User: The target is the DNA repair protein RecO: MSQSERLQAIVLRRTDYGEADRILHLLTSAGRRNVIAKGVRREKSKLAGGIELFALCDVVVRRGRGELGILTSAQLQQFYRHILDSYERMQFGYEMLKLVNRASEQVDEPAWFSVAQQVLAQLNHVNVEQKLIETWFYLQYAGLLGDELNLRTDVAAHALSPDKTYMYDSTEKGLRPAEQGDLSADALKLLRLIQAKPLANVAQIGGITEVLSACWLVARQHAAV

The starting binder is this nanobody: EVQLVESGGGLVQPGRSLTLSCAASGFTIRDDFSGWYRQAPGKQRELVAAILSDGTFYADSVKGRFTISRDNAKNSIYLQMNSLRPEDTALYYCARMEDPGDGDGMVWGQGTQVTVSS

Folding the sequences together gives this model.
Amino acid sequence: MSQSERLQAIVLRRTDYGEADRILHLLTSAGRRNVIAKGVRREKSKLAGGIELFALCDVVVRRGRGELGILTSAQLQQFYRHILDSYERMQFGYEMLKLVNRASEQVDEPAWFSVAQQVLAQLNHVNVEQKLIETWFYLQYAGLLGDELNLRTDVAAHALSPDKTYMYDSTEKGLRPAEQGDLSADALKLLRLIQAKPLANVAQIGGITEVLSACWLVARQHAAV
Amino acid sequence: EVQLVESGGGLVQPGRSLTLSCAASGFTIRDDFSGWYRQAPGKQRELVAAILSDGTFYADSVKGRFTISRDNAKNSIYLQMNSLRPEDTALYYCARMEDPGDGDGMVWGQGTQVTVSS
Repeated sequence: MSQSERLQAIVLRRTDYGEADRILHLLTSAGRRNVIAKGVRREKSKLAGGIELFALCDVVVRRGRGELGILTSAQLQQFYRHILDSYERMQFGYEMLKLVNRASEQVDEPAWFSVAQQVLAQLNHVNVEQKLIETWFYLQYAGLLGDELNLRTDVAAHALSPDKTYMYDSTEKGLRPAEQGDLSADALKLLRLIQAKPLANVAQIGGITEVLSACWLVARQHAAV
Repeated sequence: EVQLVESGGGLVQPGRSLTLSCAASGFTIRDDFSGWYRQAPGKQRELVAAILSDGTFYADSVKGRFTISRDNAKNSIYLQMNSLRPEDTALYYCARMEDPGDGDGMVWGQGTQVTVSS
């Protein structure tokens, strides 16, 4: 009897296969799993109701031939349905899944599951500012790829000063002092909080309207997306 | 090539009903996400109704008045709109979510106009 694993999973990609099957790329609490879901496209499939984009799923995966496992059980644990309420949230959720799918193929780090789950959960809260979620994701994404943004020193290795303003230097991948730079002391404080904290804690930060767009732009430029 | 074509819009009086249809080609509508969105002038596109393998979902503003349904044999989805109000006036889009690896996310039709006015 083949070994089976019980895992929590987020679907990164689904591809139709044959007449009734799908191949699923799953991001799990124990790393990536690529599996075949047999018969899932048939009308009476018991597996179909357990697999959705923008969801946390409980799955059972059995070892198959080579790297392709077999999905034997799937049940929705959490469907993040409020992401569907907003076109913009859907677009970012979709972008996040694409980026994580590609990045986790290169670096199969368990932290990718935690990052994706946190993003989906907070996108599901309509009152959480989307640019804050995006900024957090871009900083985590860059860090997991080995390119964490340096928020302690500038490109010349001098400590960042609250008396200066900064701008992002895409060539040096760091912060450079600039007169009338778009990164103020308050923007730098926000970036440090976002980079260092779980997204649920970041989502509680208020009073950020004046600096958030600048933080977002730097994070996005640094993630090179 | 994947394509969605909406029909059934028009000008109606308040309190009347309309049925919107969305025919799909280039793929089969089954247990995947399918939905209706709308966009009124000057507003963002918002969810009206969605159908997935696990059930149906409705915006609060239309719950009890609108019904989404799916006919897999005709490869179509429908939106039955009852007790229409002027604030339901919008361009209505049929949507399906593509897999993240296959495209840009949502496949949209061109939209069908619904105008509720005396």

Where do they meet?

Reply: With each chain numbered sequentially, the nanobody's CDR3 loop lies against RecO's basic Arg13 and Arg14 and a largely nonpolar patch including Leu53, Met90 and Tyr94. CDR2 meets target Glu52 and Phe79, while CDR1 and the framework gather around target Leu84. All structures and binding outcomes here are predictions, with no measurements behind them.

User: What happens with serine in place of the binder's Asp31 and tryptophan in place of Leu52?

Reply: Predicted affinity decreases. Position 31 in CDR1 only grazes RecO either way. In CDR2, tryptophan keeps leucine's contacts with target Glu52 and Phe79 and reaches Leu84, but binder Tyr37 loses its hydrogen bond to that leucine's backbone, and neighboring CDR2 contacts go. The large ring may crowd the site, though its effect isn't isolated.

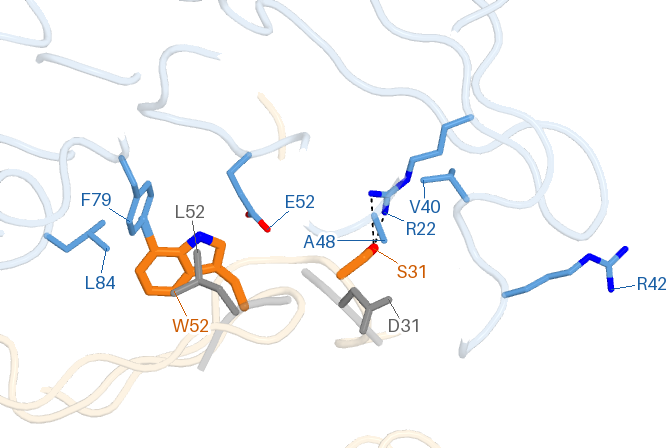
Replacements Trp52 and Ser31 near target Arg22, Glu52, Phe79 and Leu84, with old side chains gray, new ones orange and target residues blue. The close-ups each come from a single predicted structure, whose polar contacts are dashed; the text counts only contacts that most of the models share.

User: And glutamine in place of Asp32, with tryptophan in place of Phe57?

Reply: The pair is predicted to be harmful. Neutral glutamine gives up CDR1's salt bridge to target Arg22. In CDR2, phenylalanine rests against target Phe79 and Arg81, whereas tryptophan keeps only Arg81. Either loss could matter.

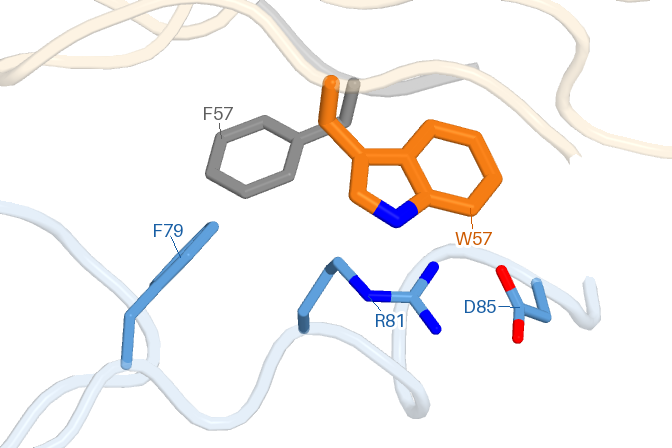
Tryptophan in place of Phe57, with target Phe79, Arg81 and Asp85.

User: What about phenylalanine in place of Leu52 and alanine in place of Phe57?

Reply: These are predicted to be harmless, with no real gain, so the starting design remains the current lead. Phenylalanine covers target Glu52 and Phe79 as leucine does, while alanine only brushes Arg81. A new salt bridge from binder Asp104 to target Lys98 may offset the lost packing.

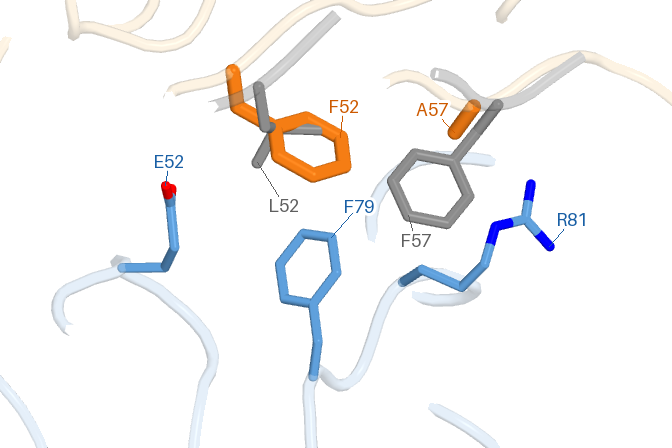
Replacements Phe52 and Ala57, with target Glu52, Phe79 and Arg81.

User: Phenylalanine in place of Asp31 and glycine in place of Asp104?

Reply: Predicted affinity decreases. Asp31 skims the target around Arg42, and Asp104 in CDR3 skims target Tyr94. The new design cannot be placed reliably on RecO, so contacts offer no explanation.

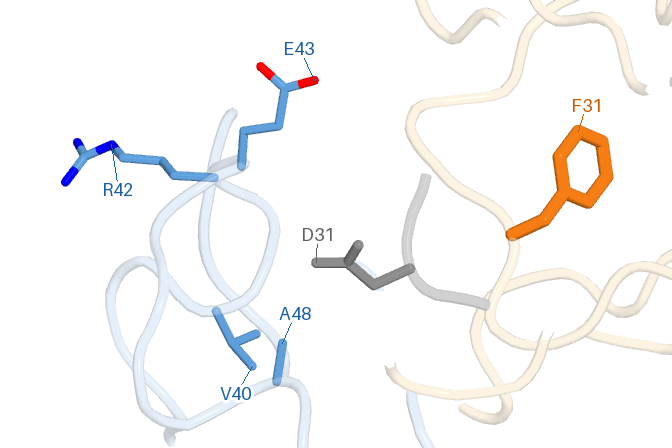
Phenylalanine in place of Asp31, laid onto the earlier pose beside target Val40, Arg42, Glu43 and Ala48.

User: How does serine in place of Asp102 fare?

Reply: Predicted affinity increases, making this the current lead. The CDR3 aspartate's salt bridge to target Arg13 disappears, as do hydrogen bonds from binder Ser53 and Gly103, and serine merely grazes target Tyr94. However, binder Pro100 gains contact with target Leu12. The loop may settle better without the bridge, and an ion pair can be worth little when water competes for both charges.

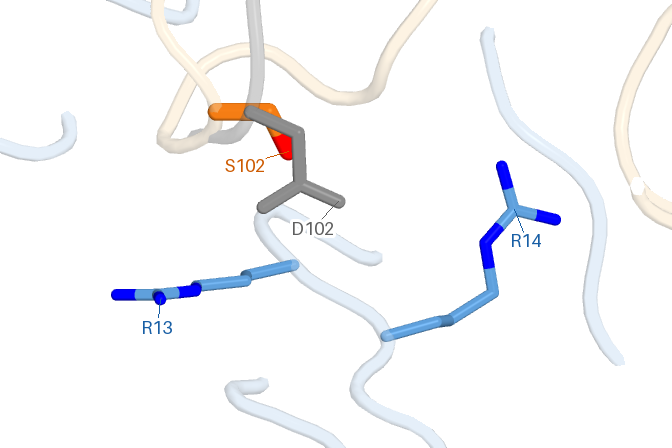
Serine in place of Asp102, with target Arg13 and Arg14.

User: Keeping that serine, what about arginine in place of Gly105?

Reply: Predicted affinity decreases sharply. The backbone of this CDR3 glycine hydrogen-bonds to target Tyr94, and with arginine no dependable binding arrangement emerges. Perhaps the loop has no room for a long side chain there.

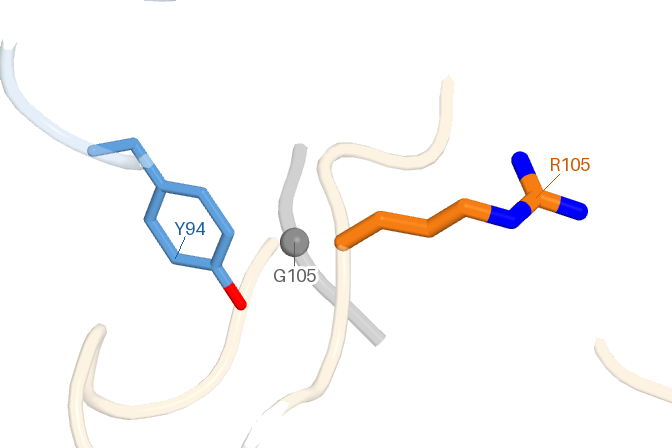
Arginine in place of Gly105, with target Tyr94.

User: Asparagine in place of Asp31, together with isoleucine in place of Met106?

Reply: The pair is predicted to be helpful, and both join the current lead. Asn31 has no lasting contact. In CDR3, methionine touches target Met90, while branched isoleucine also reaches Gln91 and Tyr94, and the backbone of binder Glu98 gains a hydrogen bond to that tyrosine. Closer packing along this helix is a plausible cause, though neither replacement is tested alone.

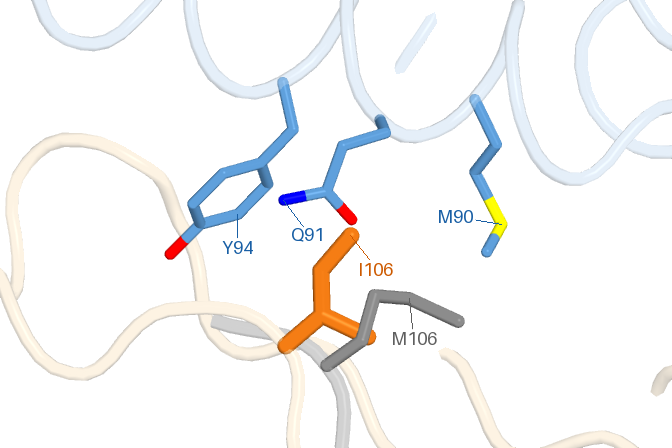
Isoleucine in place of Met106, with target Met90, Gln91 and Tyr94.

User: What does arginine in place of Gly105 do in this lead?

Reply: It is again predicted to be very harmful. Arginine finds no stable partner, and the backbone hydrogen bonds from binder positions 105 and 98 to target Tyr94 both vanish. Binder Arg30 also comes near target Arg41, a potentially repulsive pairing.

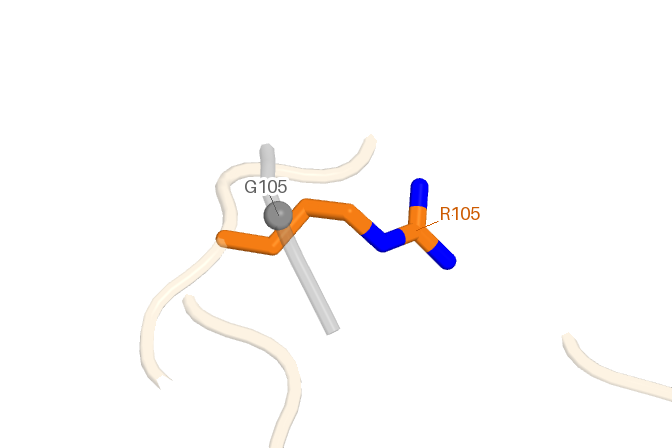
Arginine in place of Gly105, with the old binder laid onto the new pose.

User: And tyrosine in place of Phe57 alongside arginine in place of Gly105?

Reply: Predicted affinity decreases, and the binder shifts on RecO. Tyrosine keeps target Phe79 and adds Arg81, but the same hydrogen bonds to target Tyr94 are missing. Every design with Arg105 suffers, which suggests the arginine is responsible.

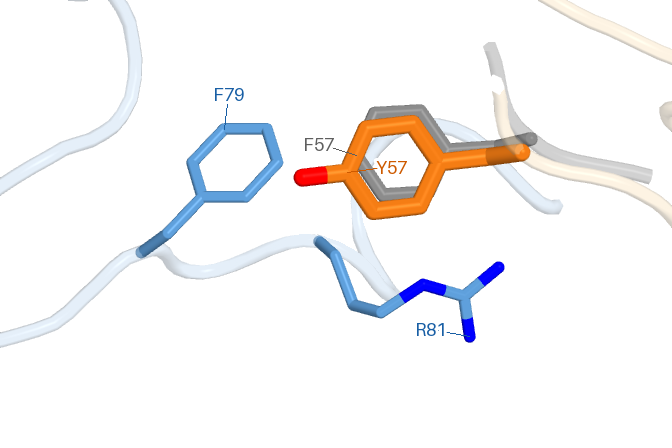
Tyrosine in place of Phe57, with target Phe79 and Arg81.

User: Leucine in place of Glu98?

Reply: A large decrease in predicted affinity follows. This CDR3 position loses its hydrogen bond to target Tyr94, leucine scarcely touches the ring, and binder Arg30 again approaches target Arg41. Since the bond comes from the backbone, glutamate's side chain may help indirectly by supporting the loop's shape.

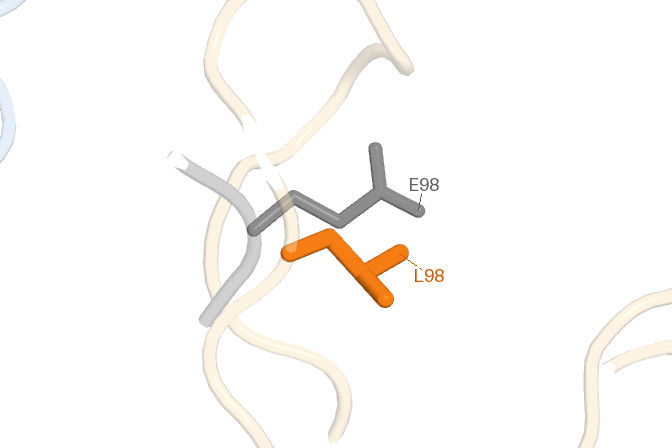
Leucine in place of the binder's Glu98.

User: What about phenylalanine in place of both Gly55 and Met97?

Reply: Together they are predicted to be harmful. In CDR2, Phe55 reaches target Leu76, where glycine has no steady contact. In CDR3, Phe97 keeps target Leu53 but trades Phe54 and Tyr94 for Met90. Packing on target Leu84 and Asp85 also thins, and the blame cannot be assigned to either ring alone.

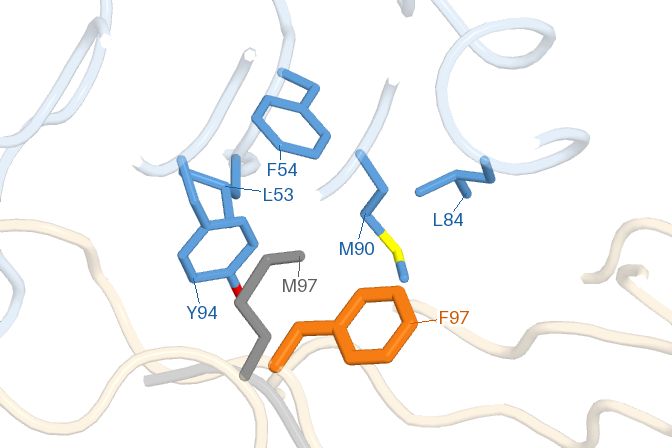
Phenylalanine in place of Met97, with target Leu53, Phe54, Leu84, Met90 and Tyr94.

User: Methionine in place of Ser53 and alanine in place of Gly101?

Reply: Predicted affinity decreases. Methionine in CDR2 gains packing against target Arg14 and Arg22 but lacks the hydroxyl that bonds to Glu52. Alanine in CDR3 keeps the backbone bond to target Leu12 and adds contact with Leu12 and Arg13. The extra packing may not repay the lost polar bond or glycine's flexibility.

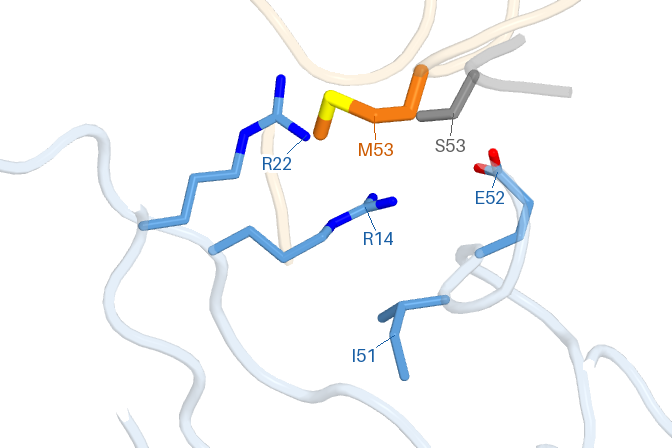
Methionine in place of Ser53, with target Arg14, Arg22, Ile51 and Glu52.

User: How about leucine in place of Phe33 with phenylalanine in place of Met97?

Reply: Predicted affinity increases, and this design becomes the current lead. In CDR1, leucine keeps target Leu84 and exchanges Met90 for Phe79. Phe97 leaves target Leu53 and Phe54, keeps Tyr94, and takes up Leu84 and Met90. Given how Phe97 fares alongside Phe55, the smaller residue at 33 may be making room for its ring on this nonpolar patch.

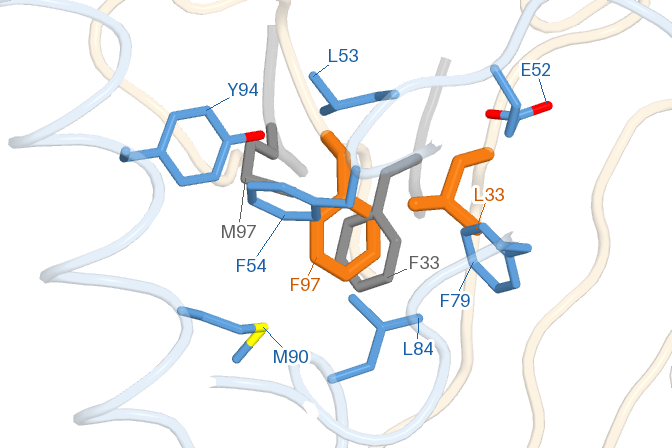
Replacements Phe97 and Leu33, with target Leu53, Phe54, Phe79, Leu84, Met90 and Tyr94.

User: Tyrosine in place of both Leu33 and Asp99?

Reply: That is predicted to be harmful. Tyr33 abandons target Phe79 and Leu84 for Arg14, Leu53 and a hydrogen bond to Glu52, and binder Phe97 also loses Leu84. In CDR3, Tyr99 makes new backbone contacts on the target but sacrifices the salt bridge to Arg14. The new interactions apparently fail to compensate.

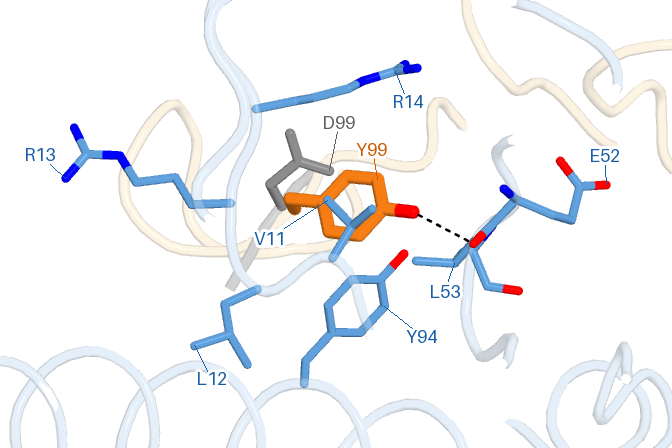
Tyrosine in place of Asp99, with target Val11, Arg13, Arg14, Glu52 and Leu53.

User: Glutamine in place of Ser53 and asparagine in place of Pro100?

Reply: Predicted affinity decreases. Glutamine moves serine's hydrogen bond from the backbone of target Ala48 to Gly49. Proline in CDR3 nestles among target Leu12, Leu53, Tyr94, Leu97 and Lys98, whereas polar asparagine only brushes Arg14. Losing that rigid, nonpolar anchor is the likelier cause, though the replacements come together.

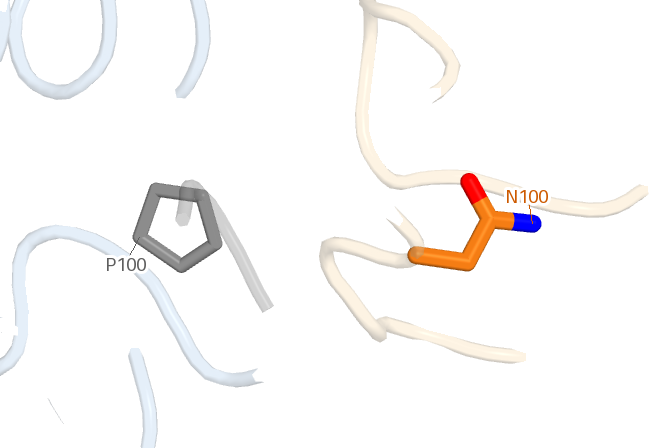
Asparagine in place of Pro100, with the old binder laid onto the new pose.

User: Which design is best overall?

Reply: The one carrying Asn31, Leu33, Phe97, Ser102 and Ile106: EVQLVESGGGLVQPGRSLTLSCAASGFTIRNDLSGWYRQAPGKQRELVAAILSDGTFYADSVKGRFTISRDNAKNSIYLQMNSLRPEDTALYYCARFEDPGSGDGIVWGQGTQVTVSS

Its predicted affinity is far above the starting design's, and its interface is modelled with confidence.

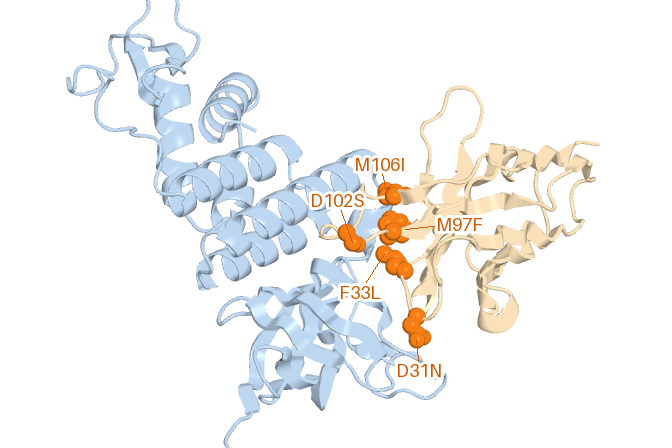
The final complex, with RecO pale blue, the nanobody pale orange and the side chains that differ from the start as orange spheres.

User: What does RecO want from a binder?

Reply: The predictions favor nonpolar side chains sized to fit together. Binder Leu33, Phe97 and Ile106 cover the target surface from Phe79 and Leu84 to Met90 and Tyr94, with Pro100 anchored beside Tyr94. Binder Leu52 and Phe57 flank target Phe79, while framework Tyr37, Leu47 and Trp108 support the contact around target Leu84 and Tyr87.

They also favor aspartates at binder positions 32 and 99 facing target Arg22 and Arg14, but neutral serine at 102. Small, polar Ser53 is worth keeping, as are Glu98 and Gly105, which seem to shape CDR3 against target Tyr94. The clearest things to avoid are arginine at 105 and leucine at 98. Paired replacements also argue against tryptophan at 52 or 57, and against bulk that gains contacts at the cost of existing hydrogen bonds or salt bridges.